Editing an antibody Fv against a fungal DUF427 protein

The target is a DUF427 domain-containing protein from Fomitopsidaceae: MDAWFKEASQNIDKGKRINIVEAPRRVRVEVDGVELANTTRPRLLYETGLPPRIYIPPEDCHKELLKSTELVTHCPYKGDANYYTIELPTGKKLDNAVWYYADPTESDAAGIKGYVSFYDTKVKHHVDAV

The starting binder is an antibody Fv: VH: QVQLQESGPGLVKPSETLSLTCTVSGFSGGTLYIHWVRQAPGKGLEWLGVITNKGAKYYNTPFTSRLTISVDTSKNQFSLKLSSVTAADTAVYYCARRGDRYLDHWGQGTLVTVSS VL: EIVLTQSPDFQSVTPKEKVTITCRASQSVEDFLHWYQQKPDQSPKLLIKHASTLASGIPSRFSGSGSGTDFTLTINSLEAEDAATYYCQQGYDDQWTFGQGTKLEIK

Computed backbone of the complex, before any changes:
Amino acid sequence: MDAWFKEASQNIDKGKRINIVEAPRRVRVEVDGVELANTTRPRLLYETGLPPRIYIPPEDCHKELLKSTELVTHCPYKGDANYYTIELPTGKKLDNAVWYYADPTESDAAGIKGYVSFYDTKVKHHVDAV
Amino acid sequence: QVQLQESGPGLVKPSETLSLTCTVSGFSGGTLYIHWVRQAPGKGLEWLGVITNKGAKYYNTPFTSRLTISVDTSKNQFSLKLSSVTAADTAVYYCARRGDRYLDHWGQGTLVTVSS
Amino acid sequence: EIVLTQSPDFQSVTPKEKVTITCRASQSVEDFLHWYQQKPDQSPKLLIKHASTLASGIPSRFSGSGSGTDFTLTINSLEAEDAATYYCQQGYDDQWTFGQGTKLEIK
């Protein structure tokens, strides 16, 4: 995954706080073997001073496992983040484990509008060649 | 009212694949969670796994190499396949609907016997 | 794996007596502990959900209590139709388990 992040960052504009790169790989997201997402169209978000984040199209997620919550947080550069709790098929919950920005505030963040991102501490990402 | 019915062959030869279906009726929109549970004759209940009507699934760990659970939503049918069966797989097999981490509706069960 | 141990394995009981069945979990399952009744040649039926809440249509002589690791199913005045096997089940983690069962017989 680090090699992919380094490769995708070669063309970012380091003068911008936020860079969004279309970096085709097969990204699978899972918890305990339950598939949450499987995409060949991930977007990588690079933000100054932060680790890269994987953003996934919502149509490539198992939406039946994603339950909206009332949690909202604010980023000055991306806007308001809404959250999902993951409800596994057994009913086990991982609270507020997924976020997305419905209306990003700056044009540089527009490329992740509606895309979801999962906390690395709560899920496992698998990255394979396309 | 939600109703579940299992069906399958009754008799399966050792080393072959056990194949069952669960037909669900009386549900409307939303997410449906179907679990499979089996019971060997004279024994207790054993949880096998779960699937949603959209295909998200999870297996009991010892069965991950042999068990496949699937769904055909156009037919309201859920399927279970268990490969490489032995006499230890002889059981009544149930499908059941999940409520809030419990099973509130059960099918009648179908006996599968593994014998030469 | 969360192991559920029921006690007793068997009990022969007289009608109208109070019956107590226990279920002990190998680790805390909070209140995600449920009870089922299975009569001979029938499918299991949900009795108690979330340790203490009666399922729909279950007579009030059944009750449940406990949390964490120690749980109890009580039948306050046993009826003849209560002869069955009783199972506890945990839904706390994503690897569900059942207790080994407790068989009640009527004297």

Binder residues are labelled VH or VL and numbered sequentially along each chain; residues without a chain label belong to the target. All structures and binding outcomes here are computed predictions, not measurements.

The site includes a loop at Pro89 and Thr90, flanked by Glu87, Leu88, Gly91 and Lys92. Nearby lie Glu64 and Leu65 in a helix, and a patch formed by Asp32 and Val34. Each round edits the incumbent, the best design so far, and is judged against it.

Round 1 combines VH Arg98Gly, VH Arg101Lys and VL Asp93Gln. In CDR-H3, VH Arg98 forms a salt bridge with Glu87, hydrogen-bonds to the Pro89 backbone and rests against Thr90, while VH Arg101 bonds to the Gly91 backbone and lies along Lys92. VL Asp93, in CDR-L3, only grazes Thr90 and Lys92. Computed binding goes down sharply. The variant cannot be placed reliably on the target, so its contacts are unknown. Losing the arginines' polar interactions is a plausible cause, but no edit is isolated.

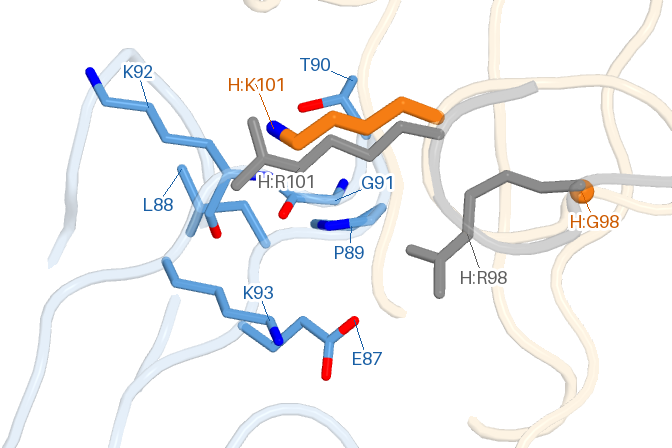
VH Arg98Gly and VH Arg101Lys beside Glu87 through Lys93, with old side chains gray, new ones orange and target residues blue. Only one of the repeated predictions is pictured each time, with dashes for its possible hydrogen bonds; the text goes by what most predictions agree on, which may be fewer bonds.

Round 2 makes VH Lys54Arg in CDR-H2, where the lysine leans on Glu64. The edit is predicted to be neutral. Arginine keeps the same contact, suggesting that either long, positive side chain serves beside this glutamate.

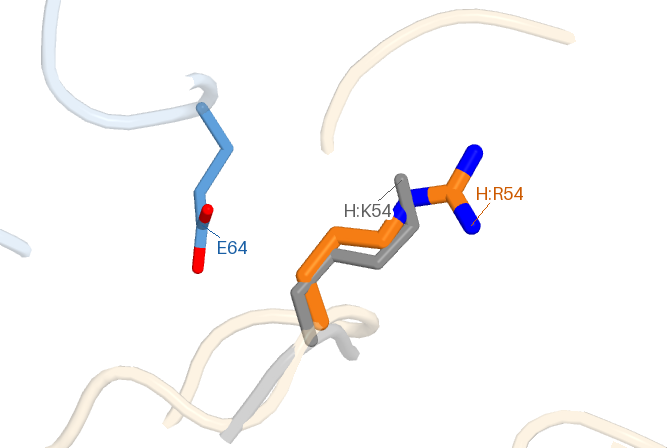
VH Lys54Arg next to Glu64.

Round 3 brings together VH Val50Phe, VH Arg98Thr and VL Tyr92Trp. VH Val50 sits against Pro89, VH Arg98 engages Glu87, Pro89 and Thr90, and VL Tyr92 brushes Lys92. Predicted affinity decreases greatly, again with no trustworthy model of the complex. Threonine cannot replace the salt bridge, and the larger rings may crowd the interface, but these effects cannot be separated.

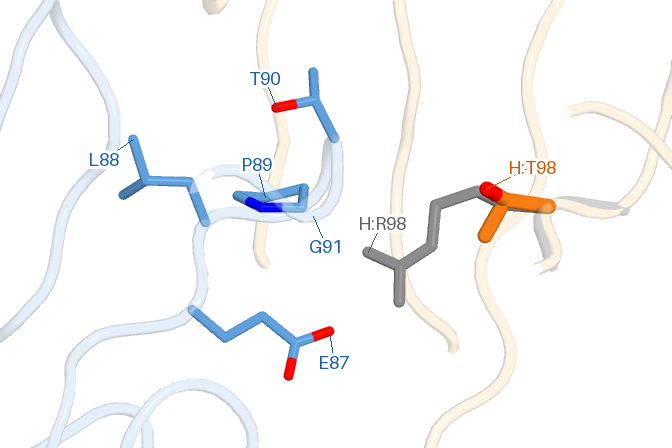
VH Arg98Thr, laid onto the earlier design's pose, with Glu87 through Gly91.

Round 4 tries VL Asp93Arg, reversing the charge of a residue that scarcely reaches Thr90 and Lys92. Computed binding is essentially unchanged. The arginine finds no lasting partner, so charge here seems to matter little in this design.

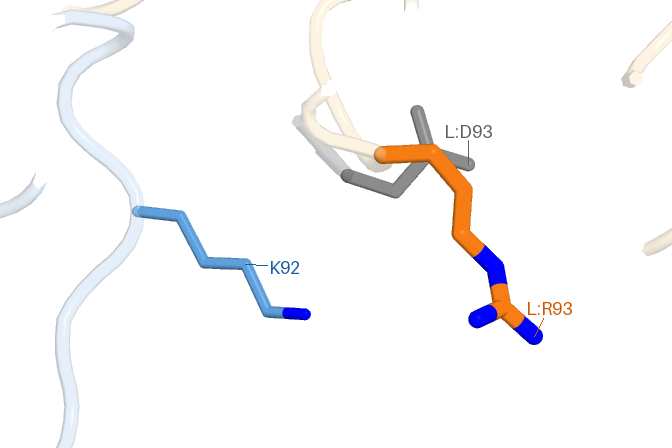
VL Asp93Arg near Lys92.

Round 5 makes VH Tyr33Ala in CDR-H1, removing a ring that lies against Pro89. This is predicted to impair binding severely. Alanine hardly reaches the proline, and the framework residue VH Trp47 loses contact with Thr90; a new hydrogen bond from VH Thr31 to Lys67 does not compensate. Aromatic rings pack well against proline, and this one probably helps seat the whole loop.

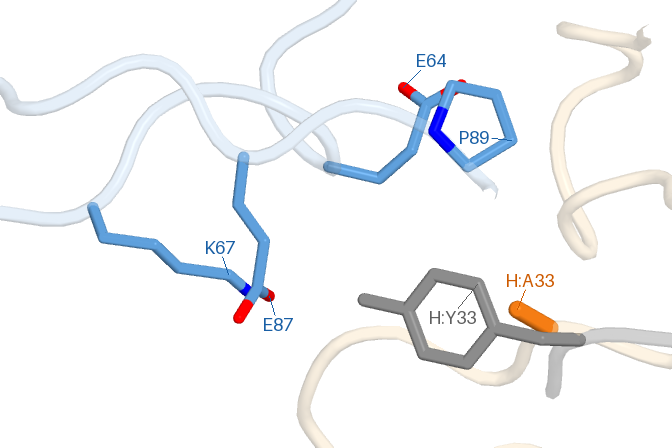
VH Tyr33Ala with Glu64, Lys67, Glu87 and Pro89.

Round 6 makes VH Tyr58Ala in CDR-H2, removing a ring that lies against Asp32 and Val34, along with a hydrogen bond to the Asp32 backbone. Predicted affinity increases greatly, and this variant replaces the starting design as the incumbent. Alanine only skims Val34 and Pro89, so the contacts do not explain the gain. Perhaps the bulky tyrosine hinders seating, or shields Asp32 from water at a cost its hydrogen bond cannot repay.

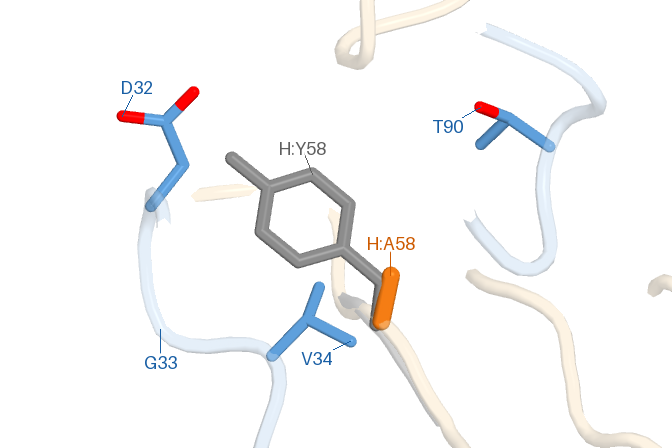
VH Tyr58Ala with Asp32, Gly33, Val34 and Thr90.

Round 7 repeats VH Lys54Arg on the new incumbent, where the lysine still meets Glu64. Predicted affinity holds about level. Arginine again touches Glu64, and the two residues still appear interchangeable.

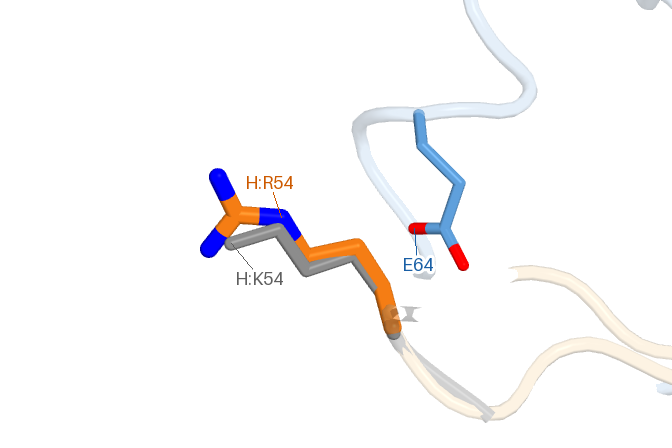
VH Lys54Arg beside Glu64.

Round 8 tests VH Asp100Gly, at a CDR-H3 position with no persistent target contact. The change is predicted to be neutral and is not kept. Glycine lightly touches Thr90 while VH Val50 loses a contact with that residue, and both shifts are apparently minor.

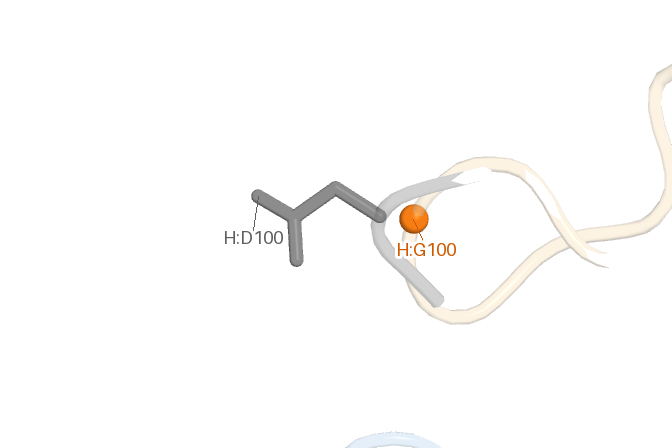
VH Asp100Gly, with no target residue close enough to draw.

Round 9 joins VH Lys54Arg and VH Asp100Gly with VL Asp94Thr. VH Lys54 touches Glu64, VH Asp100 has no stable partner, and VL Asp94, in CDR-L3, holds its negative charge close to that of Asp32. Computed binding goes up, and all three edits enter the incumbent.

VL Thr94 hydrogen-bonds to Asp32, nestles against it and Leu88, and makes a backbone hydrogen bond with Thr90. VH His35 now touches Thr90, and VL Asp93 gains a backbone hydrogen bond there too, although its charge comes near Asp32. VH Arg54 stays on Glu64, and VH Gly100 makes no lasting contact. Since each VH edit is neutral alone, the likeliest source of the gain is trading repulsion for a hydrogen bond at VL position 94, though that edit is not tested by itself.

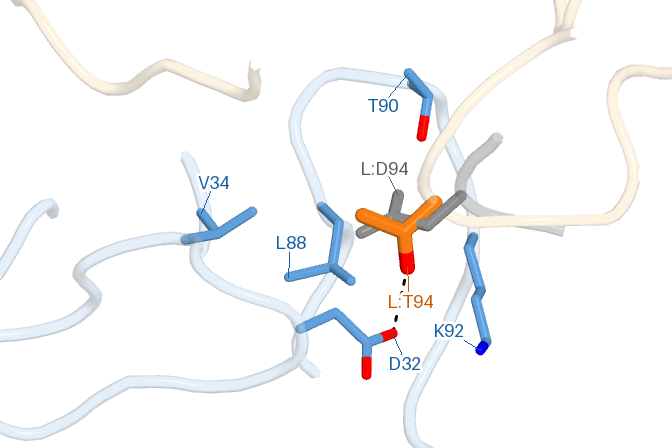
VL Asp94Thr with Asp32, Val34, Leu88, Thr90 and Lys92.

Round 10 applies VH Tyr33Pro, VH Arg54Lys and VH Ala58Tyr. VH Tyr33 rests on Pro89, VH Arg54 meets Glu64, and VH Ala58 skims Val34 and Pro89. The set is predicted to be strongly deleterious. The new proline still touches Pro89, the lysine keeps Glu64, and the restored tyrosine covers Asp32, Gly33 and Val34. VH Arg98 picks up Gly91, but VH Thr31 leaves Glu64, and VL Asp93 loses both its bond to Thr90 and a salt bridge with Lys92. Earlier rounds point to VH positions 33 and 58, without showing how the loss is shared.

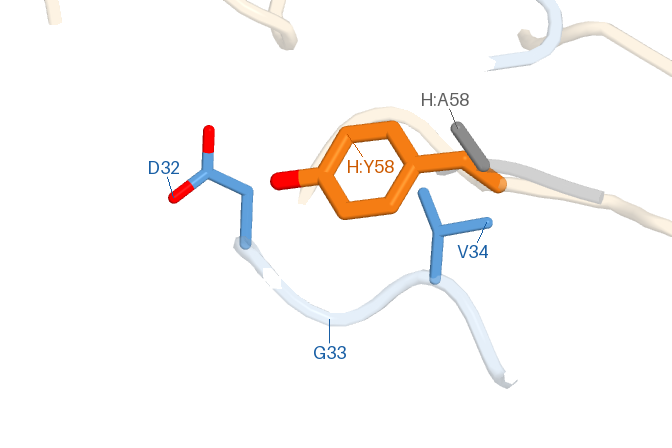
VH Ala58Tyr with Asp32, Gly33 and Val34.

Round 11 makes the reversion VH Gly100Asp, where the glycine has no regular contact with the target. Computed binding stays about the same, and the incumbent keeps glycine. Aspartate finds no partner either, which suggests this position contributes little to the gain in round 9.

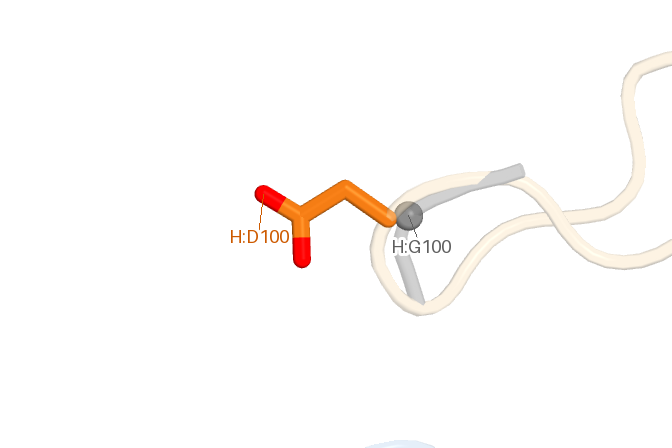
VH Gly100Asp, with no target residue near enough to show.

Round 12 tries VH Arg101Phe, replacing the arginine that bonds to the Gly91 backbone and lies against Gly91 and Lys92. Predicted affinity decreases. Phenylalanine still touches Gly91 but gives up the hydrogen bond and the Lys92 contact. Elsewhere, VH His35 leaves Thr90 and VH Ala56 settles against Glu64. The exposed backbone here probably favors a hydrogen-bond donor, which a phenyl ring lacks.

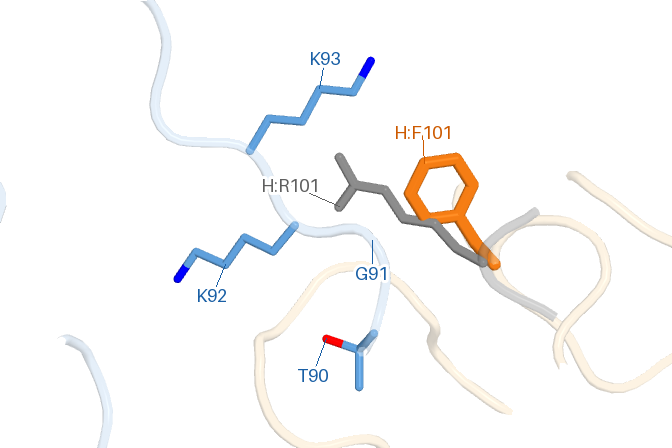
VH Arg101Phe with Thr90, Gly91, Lys92 and Lys93.

Round 13 combines VH Thr52Ile, VH Arg101Ser and VL Thr94Val. VH Thr52 hydrogen-bonds to Glu64 and touches Pro89, VH Arg101 engages Gly91 and Lys92, and VL Thr94 bonds to Asp32. Together they are predicted to impair binding greatly. Isoleucine and valine preserve the packing but lose the hydroxyl bonds to Glu64 and Asp32, and serine merely grazes Thr90. VH Thr31, VH Tyr33 and VL Asp93 also lose interactions, with Glu64, Pro89 and Thr90 respectively. Nonpolar packing seems a poor substitute for hydrogen bonds to these acids, although the lost arginine could also account for much of the drop.

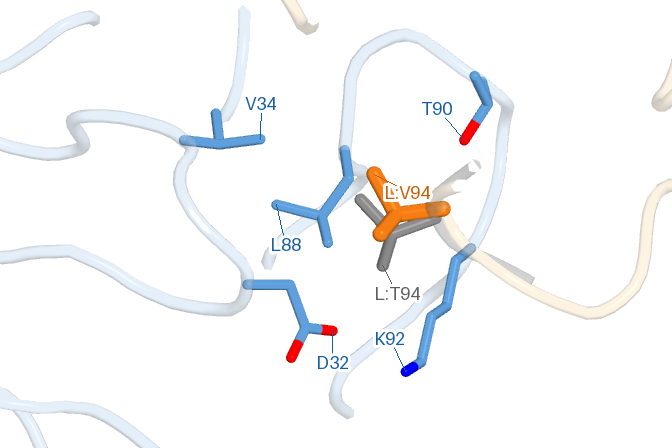
VL Thr94Val with Asp32, Val34, Leu88, Thr90 and Lys92.

Round 14 introduces VH Val50Ala, VL Thr94Trp and VL Trp96Thr. VH Val50 touches Pro89, VL Thr94 engages Asp32, Leu88 and Thr90, and VL Trp96 presses against Thr90. Computed binding goes down steeply. VH Ala50 scarcely reaches Pro89, and VL Thr96 has no stable contact. VL Trp94 still touches Asp32 and keeps the backbone bond to Thr90, but loses the Asp32 hydrogen bond and the Leu88 contact. VL Asp93 moves off Asp32 and loses its bond to Thr90. Thinner packing around the loop and weaker polar pairing may both contribute.

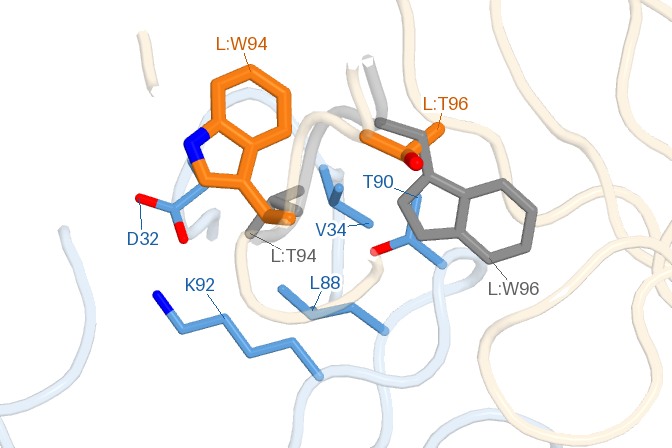
VL Thr94Trp and VL Trp96Thr with Asp32, Val34, Leu88, Thr90 and Lys92.

The best design overall is the incumbent from round 9, carrying VH Lys54Arg, VH Tyr58Ala, VH Asp100Gly and VL Asp94Thr. Its interface is modelled with confidence, and its predicted binding is far better than that of the start.

Its sequence is: VH: QVQLQESGPGLVKPSETLSLTCTVSGFSGGTLYIHWVRQAPGKGLEWLGVITNRGAKAYNTPFTSRLTISVDTSKNQFSLKLSSVTAADTAVYYCARRGGRYLDHWGQGTLVTVSS VL: EIVLTQSPDFQSVTPKEKVTITCRASQSVEDFLHWYQQKPDQSPKLLIKHASTLASGIPSRFSGSGSGTDFTLTINSLEAEDAATYYCQQGYDTQWTFGQGTKLEIK

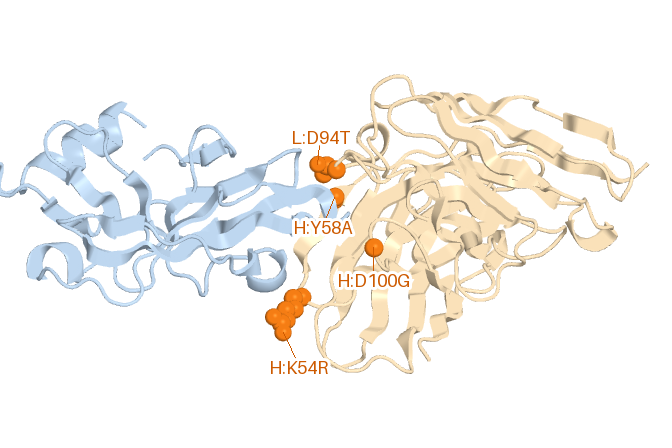
The whole final complex, with the target pale blue, the binder pale orange and side chains that differ from the start as orange spheres.

For this target, the predictions favor a binder that encloses Pro89 and Thr90. The clearest evidence is for the aromatic ring of VH Tyr33, which is joined by VH His35, VH Trp47, VH Val50 and VL Trp96. Around that core they favor hydrogen-bond donors: VH Arg101 toward the Gly91 backbone, VH Arg98 toward Glu87, and the small hydroxyl side chains of VH Thr52 and VL Thr94 toward Glu64 and Asp32. Of these donors, only VH Arg101 is tested alone.

The predictions also favor a small residue at VH position 58, even though tyrosine touches more of the target. They tolerate lysine or arginine at VH position 54, aspartate or glycine at VH position 100 and, in the starting design, charge reversal at VL position 93. They argue against stripping side chains from around the loop, replacing the CDR-H3 arginines, or facing Asp32 with a bulky ring or with an acid at VL position 94.